Substitutions in a minibinder against pyridoxamine 5'-phosphate oxidase

The surface covered by the binder, on pyridoxamine 5'-phosphate oxidase from Bacteroidota, ran from a helix with exposed hydrophobic side chains, across a loop and a strand, to a patch bearing lysine and arginine. The 63-residue binder met it with two helices and the long, acidic loop between them.

Target sequence: MNIDPFQLFTKWYAEELEKSTNSLPAACCISTIGLDEYPNARFVSLKELKNDAFIITGPLQSRKGMEIEKSPKIAITFWWETTQRQIRIQGNASKISNSEAISYFKPRAKDSKIISTISEQGNIVESIDTFKQKFYEAESIYKNNDVVKPENWGGYAIQPIRIEFMEFKTNRFHHRTLFQLNNKEWTTTILQP

Starting binder sequence: MDIKKIIETAKKIERILDKLEQIEENGDGDSDDGFGFPASDAPILLELLAKRTKELIELIENN

Folding the sequences together gives this model.
């Protein structure tokens, strides 16, 4: 039986997580098709690999959320410096259920939950001090209660159709293995460096 | 006795424990921008901790 790409991803993730002193293996670049058709990209955190899907979360009305809703084709890139590995993923995004979103929201730090409630991510604000004032007012409201997940906060499950695993070698003969999904089966090919 | 391997294994354990402490202290970090360890790292780190603890004991017992 051939190893599937999700077992390999999990192995590489755990190796980077263990060996790293200063990196965050969950950090990844999510690339979307922009509303104006330019590619757009930003760093997010992988929340979980679950049911053969990569889970990310955040405000649904953010620019990335609006871009995903318009066009669900996404790329994800991981750079794991400690182990000298890159993973490139292409897939399709679908919104997770509200109950799943609540499960990802609950363990967040309280200050982060409050910011998710009051922030219109990406919108202009007069100054950071103006935003801090808004935060302190909200903090008072929530001081004795947990923060309920805002309606505009959710997540996406990205189901991959292609995953490339790349190991950088000092001799420049980098190892590149591409997994492609064909008729619900993963096939592998070796790519030139 | 391979003291270098014992020390290396103990340092891996220390780094694992530090990351678990960061998750406990900060919760699921502000992860929308890739900052902090997600809560789903905790079970992975616990598995690694068990593995490295067993290795450390074996290194000590074989000397």
């Amino acid at each position: 039986m051939n190893i599937d790409p999700f077992q390999l991803f999990t192995k590489w993730y755990a190796e980077e997580l263990e060996k790293s002193t200063n990196s965050l293996p969950a950090a990844c670049c999510i690339s979307t098709i922009g509303l104006d058709e330019y590619p757009n990209a930003r760093f997010v955190s992988l929340k979980e690999l679950k049911n053969d899907a990569f889970i990310i979360t955040g405000p649904l009305q953010s620019r990335k959320g609006m871009e995903i809703e318009k066009s669900p084709k996404i790329a994800i890139t991981f750079w794991w410096e400690t182990t000298q590995r890159q993973i490139r993923i292409q897939g399709n995004a679908s919104k997770i259920s509200n109950s799943e979103a609540i499960s990802y929201f609950k363990p967040r730090a309280k200050d982060s939950k409050i910011i998710s409630t009051i922030s219109e991510q990406g919108n202009i604000v007069e100054s950071i001090d103006t935003f801090k004032q808004k935060f302190y007012e909200a903090e008072s409201i929530y001081k004795n209660n947990d923060v309920v997940k805002p309606e505009n906060w959710g997540g996406y499950a990205i189901q991959p159709i292609r995953i490339e695993f790349m190991e950088f070698k000092t001799n420049r003969f980098h190892h590149r293995t591409l997994f492609q999904l064909n008729n619900k089966e993963w096939t592998t090919t070796i790519l030139q460096p | 006795m391979d003291i270098k391997k014992i020390i290396e294994t103990a340092k891996k354990i220390e780094r694992i424990l530090d990351k678990l402490e960061q998750i406990e202290e900060n919760g699921d970090g502000d992860s929308d921008d890739g900052f902090g360890f997600p809560a789903s790292d905790a079970p992975i780190l616990l598995e690694l901790l068990a593995k490295r603890t067993k290795e450390l004991i074996e290194l000590i017992e074989n000397n």

Every structure here, and every gain, loss or lack of change, was computed rather than measured.

1. Relative to the running best, at this point the starting design, R15K with L45V gave a poorer predicted binder. R15, in the binder's first helix, had rested on target T21, and L45, in the second, on target L17. Both side chains became shorter and may have lost their reach, but the mutant could not be placed reliably on the target.

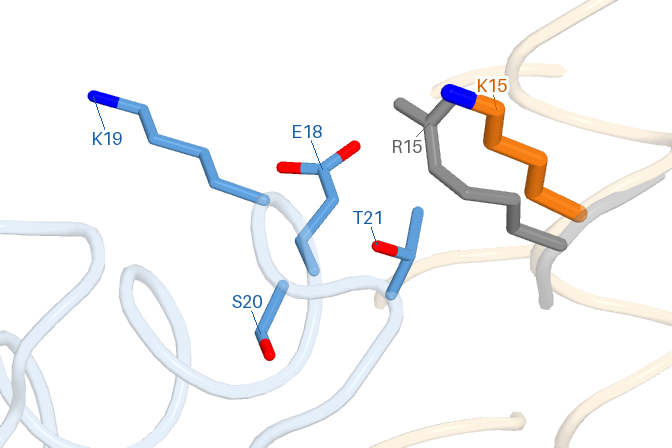
R15K beside target E18, K19, S20 and T21, with the old side chain gray, the new one orange and target residues blue. Only one of the repeated predictions is pictured each time, with dashes for its possible hydrogen bonds; the text follows the consensus of the predictions, so the two can differ.

2. If tested, K19Q with D28W was expected to come out behind the running best. Binder K19 had hydrogen-bonded to the backbone of target L17 and S20, while D28 had formed a salt bridge with target K47 and a backbone hydrogen bond with target P107. The mutant's placement was uncertain, so the loss of these charged groups was only a possible explanation.

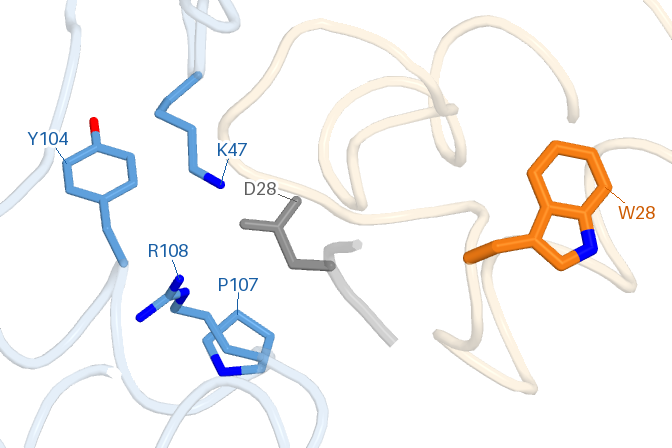
D28W, laid onto the earlier design's pose, near target K47, Y104, P107 and R108.

3. Summary for S40D with D41Q: a large predicted setback. In the second helix, S40 had hydrogen-bonded to the backbone of target K47, and D41 to target Y13. Moving the negative charge back one position may have disturbed both bonds, although no dependable model of the complex emerged.

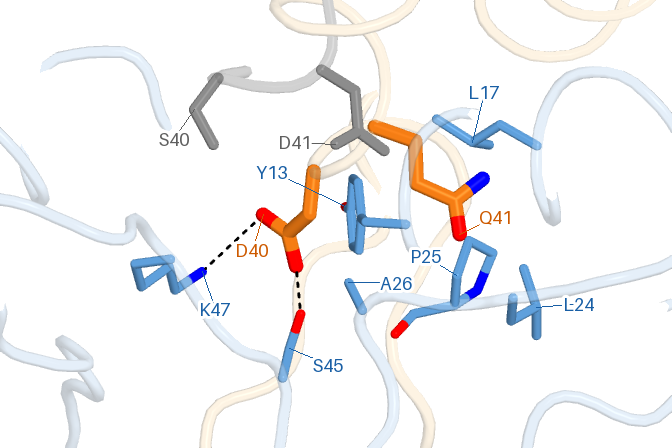
S40D and D41Q among target Y13, L17, S45 and K47.

4. Carrying S31I and S40K, the binder was greatly improved in predicted binding. Loop residue S31 had touched target K47 and made a backbone hydrogen bond to target S45. Isoleucine kept a bond to S45 and lay against target F43, V44 and S45, plausibly burying more nonpolar surface on that strand. K40 exchanged serine's bond to the target K47 backbone for contact with target E48, and binder D30 moved its salt bridge from target R108 to K47. Neither substitution was tried alone, and both entered the new running best.

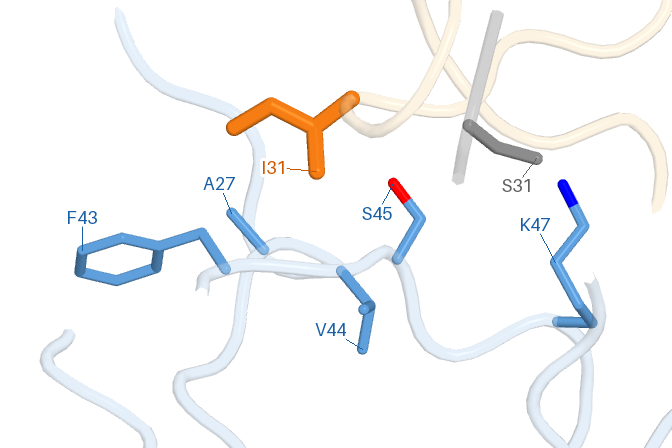
S31I beside target A27, F43, V44, S45 and K47.

5. Entry for P38V with A39R: relative to the running best, computed binding stayed about the same. Valine sat on target A26, as proline had. Arginine reached target P107, where alanine had made no lasting contact, and binder K40 gained a salt bridge with target E48. The added contacts brought no clear benefit, and the pair was not kept.

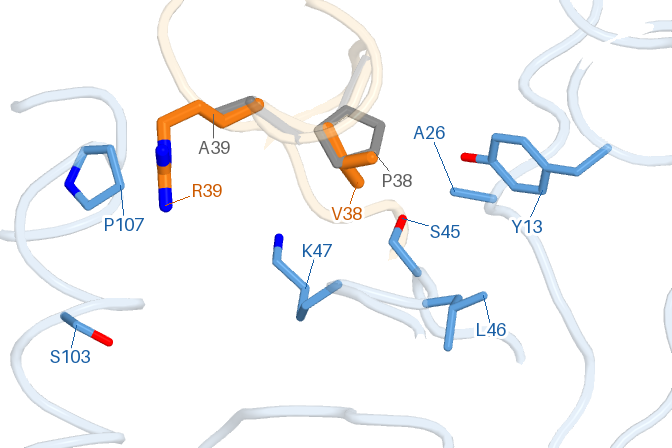
P38V and A39R near target A26, K47 and P107.

6. With F37Y and P38V installed, the binder was predicted to be superior. Tyrosine kept phenylalanine's contacts with target L17 and L24, and valine again met target A26. Elsewhere, binder D30 gained a hydrogen bond to the target S45 backbone and packing against K47, while binder A39 settled against target P107. Since P38V had been part of a neutral pair, tyrosine seemed the likelier contributor, though it was not isolated. Both were carried forward in the running best.

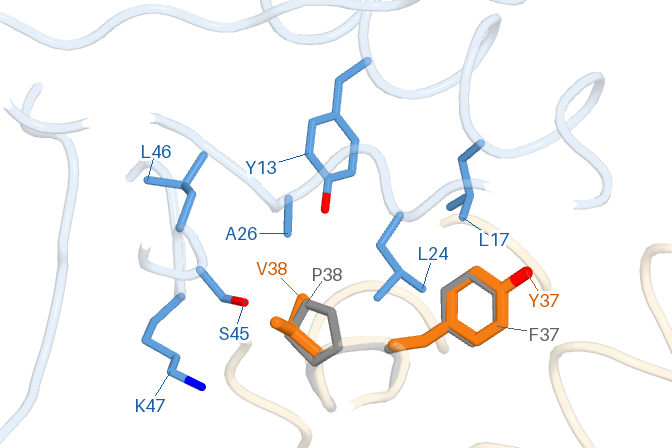
F37Y and P38V beside target L17, L24 and A26.

7. Relative to the running best, E14D with G36P made a far poorer binder in the model. Neither acid at binder position 14 engaged the target consistently. Loop residue G36 had only grazed target L24, and proline made fuller contact. The contacts did not explain the drop. Proline may have restricted the loop, or aspartate may have weakened the first helix.

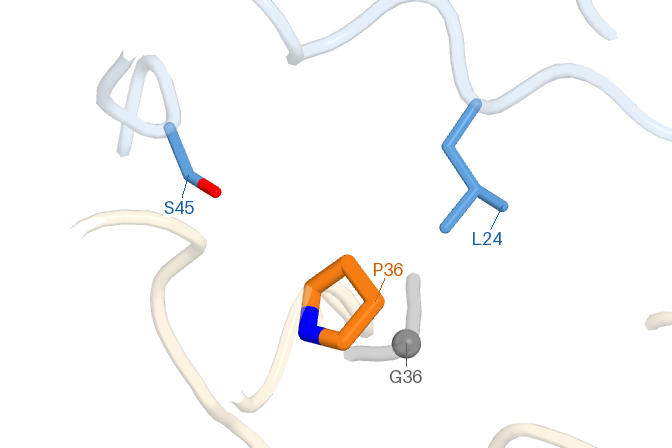
G36P near target L24 and S45.

8. D2N with E61K, if tested, was expected to come out level with the running best. These positions, near the binder's two ends, had no persistent target contact before or after, which probably explained the tolerance of altered charge. Neither substitution was kept.

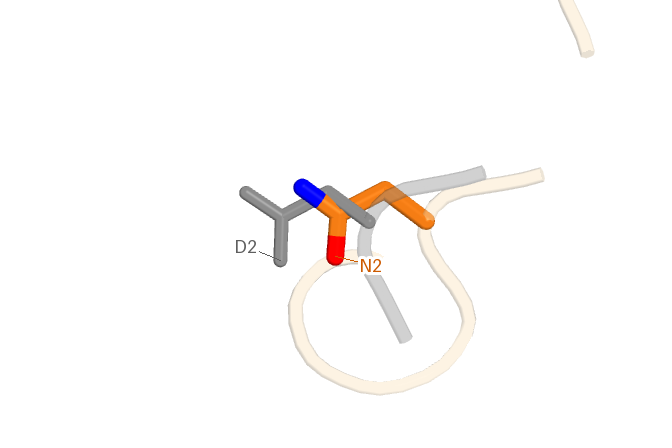
D2N, with no target residue close enough to be drawn.

9. Summary for D28I with G36P: a severe computed setback. Isoleucine still touched target P107 and made a backbone hydrogen bond with target A109, but it could not replace aspartate's salt bridge to target K47. Proline again lay on target L24, which binder Y37 no longer touched, and binder D41 stopped packing against target Y13. Either the lost charge or a reshaped loop could have been responsible.

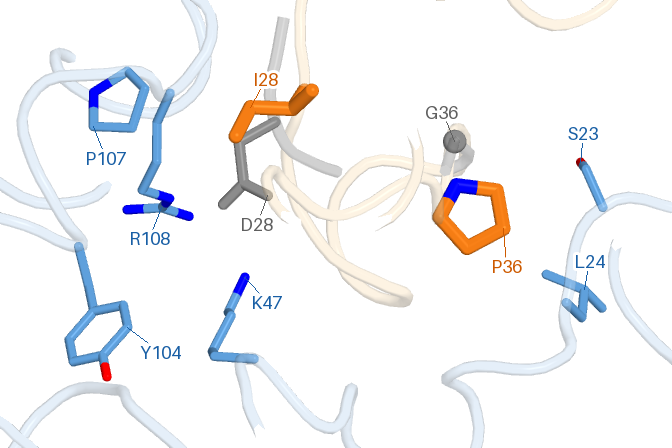
D28I and G36P with target L24, K47, P107 and R108.

10. Carrying K19Y and L48Y, the binder was strongly impaired in predicted binding. Binder K19 had hydrogen-bonded to the backbone of target L17, E18 and S20, at a helix end where exposed carbonyls suit an ammonium group. Y19 leaned on target L24 instead. Y48 kept leucine's contact with target E18 and added a hydrogen bond to the target A14 backbone. The binder shifted on the target, perhaps to accommodate the rings.

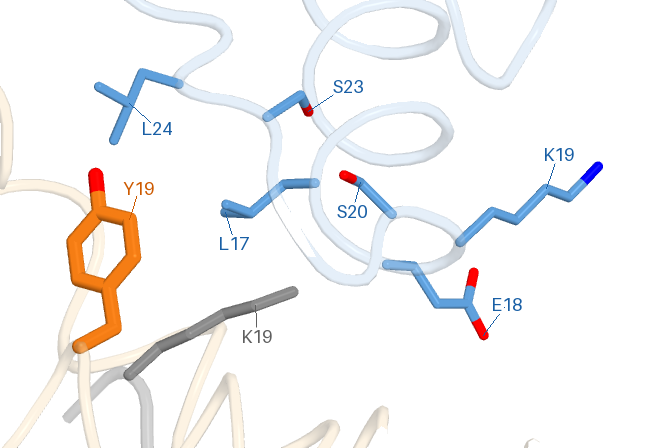
K19Y near target L17, E18, S20 and L24.

11. Entry for G36P with L46K: modelled binding deteriorated sharply from the running best. Binder position 46 had no stable target contact as either residue. Proline again rested on target L24, while binder K19 lost its bond to target E18 and binder A39 left target P107. Every mutant containing G36P had fared far worse, suggesting that the loop needed glycine's backbone freedom, though proline was never tried alone.

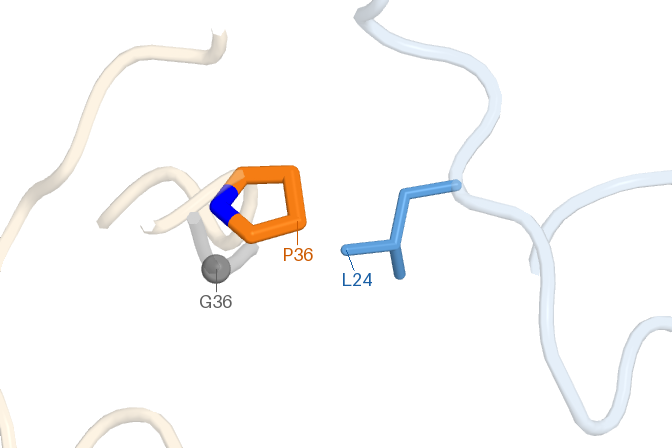
G36P beside target L24.

12. With D28S and D33P installed, the binder was predicted to be far inferior. S28 kept the backbone bond to target P107 but lost the salt bridge to target K47. D33 had paired with target R108 and hydrogen-bonded to target S112, whereas proline only touched target I115. Binder D30 gained a salt bridge to R108 but left target S45. Stripping acids from this basic patch was a likely cost, as was stiffening the loop.

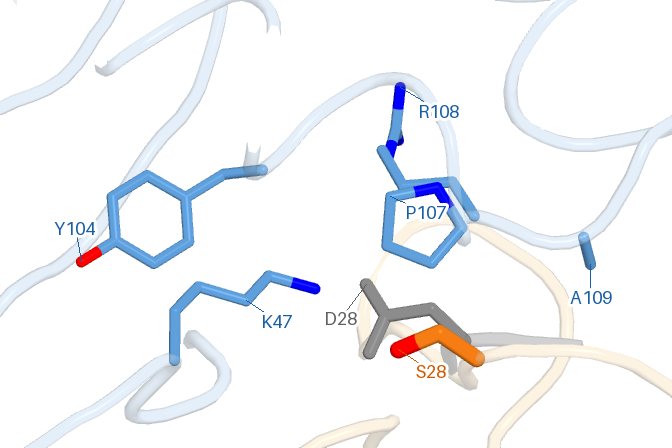
D28S near target K47, P107, R108 and A109.

13. Relative to the running best, I31L with L45E produced a much poorer predicted binder. L31 retained isoleucine's strand contacts and also reached target A27. E45 still lay against target L17, but placed a charge beside that nonpolar side chain, and binder K19 lost its bonds to the target backbone. The glutamate seemed the likelier cause, although the two substitutions were not separated.

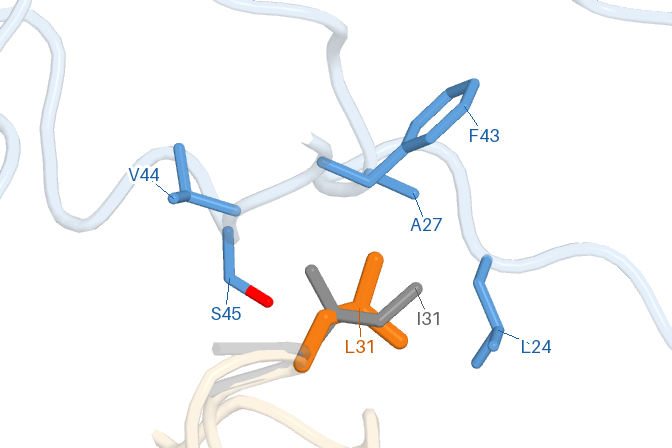
I31L beside target A27, F43, V44 and S45.

14. If tested, Y37A with V38I was expected to fall far behind the running best. Y37 had spanned target L17 and L24, and alanine held on to neither. I38 still met target A26, as valine and proline had. Removing the ring from that hydrophobic patch was the simplest, though unproven, explanation.

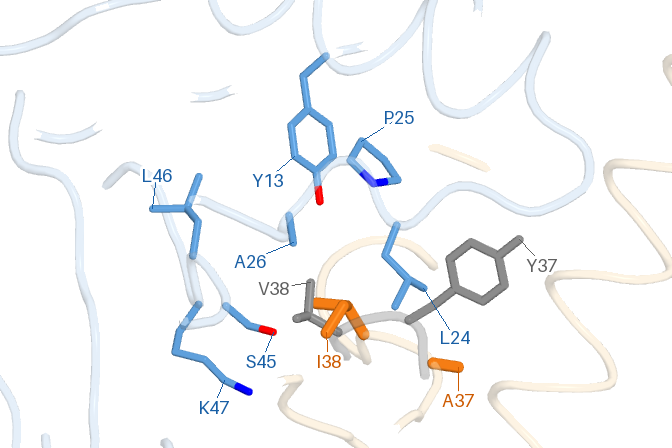
Y37A and V38I near target Y13, L24, P25 and A26.

15. Summary for G29P with D32S: a predicted setback. P29 touched target L24 in place of glycine's backbone hydrogen bond to target K47. D32 had rested on target V44, paired with target K64 and hydrogen-bonded to target Q121, and serine kept none of this. The loop gained contacts with target N22, S23 and P25 while binder D30 left target S45, apparently an unequal trade.

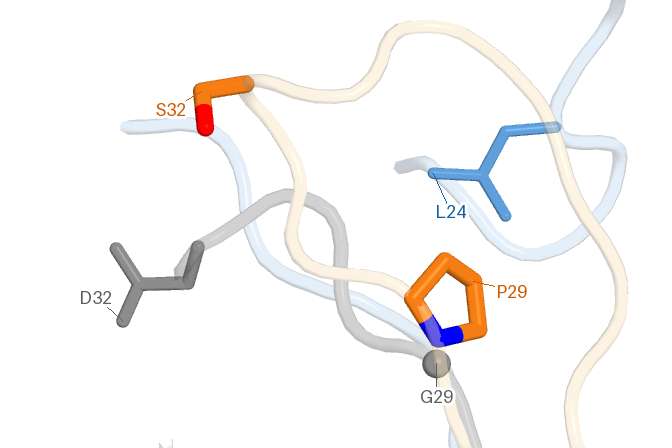
G29P and D32S with target L24, the old binder laid onto the new pose.

The best design overall was mutant 6, carrying S31I, F37Y, P38V and S40K. It was predicted to bind far better than the starting design, and its interface was modelled with confidence.

Final binder sequence: MDIKKIIETAKKIERILDKLEQIEENGDGDIDDGFGYVAKDAPILLELLAKRTKELIELIENN

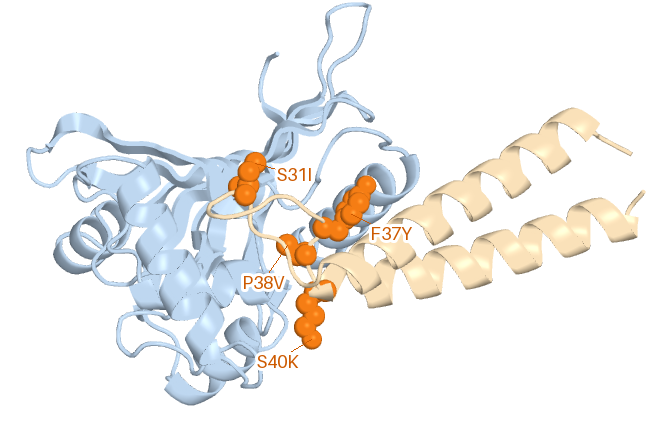
The whole final complex, with the target pale blue, the binder pale orange and side chains that differ from the start as orange spheres.

For this target, the predictions favored an acidic binder loop with hydrophobic anchors, although every substitution was judged as part of a pair. Aspartates at 28, 30, 32 and 33 faced target K47, K64 and R108. Isoleucine at 31 covered target F43 and V44, an aromatic ring at 37 spanned target L17 and L24, and a small nonpolar residue at 38 met target A26. In the binder's helices, the favored design had lysine at 19 for the target backbone, lysine at 40 beside target E48 and aspartate at 41 for target Y13, with nonpolar I44, L45 and L48 along the target helix and R52 paired with target E18. The predictions disfavored mutants that removed the loop's acids or the ring at 37, put proline at 29, 33 or 36, replaced binder K19 or D41, or shortened or charged binder L45.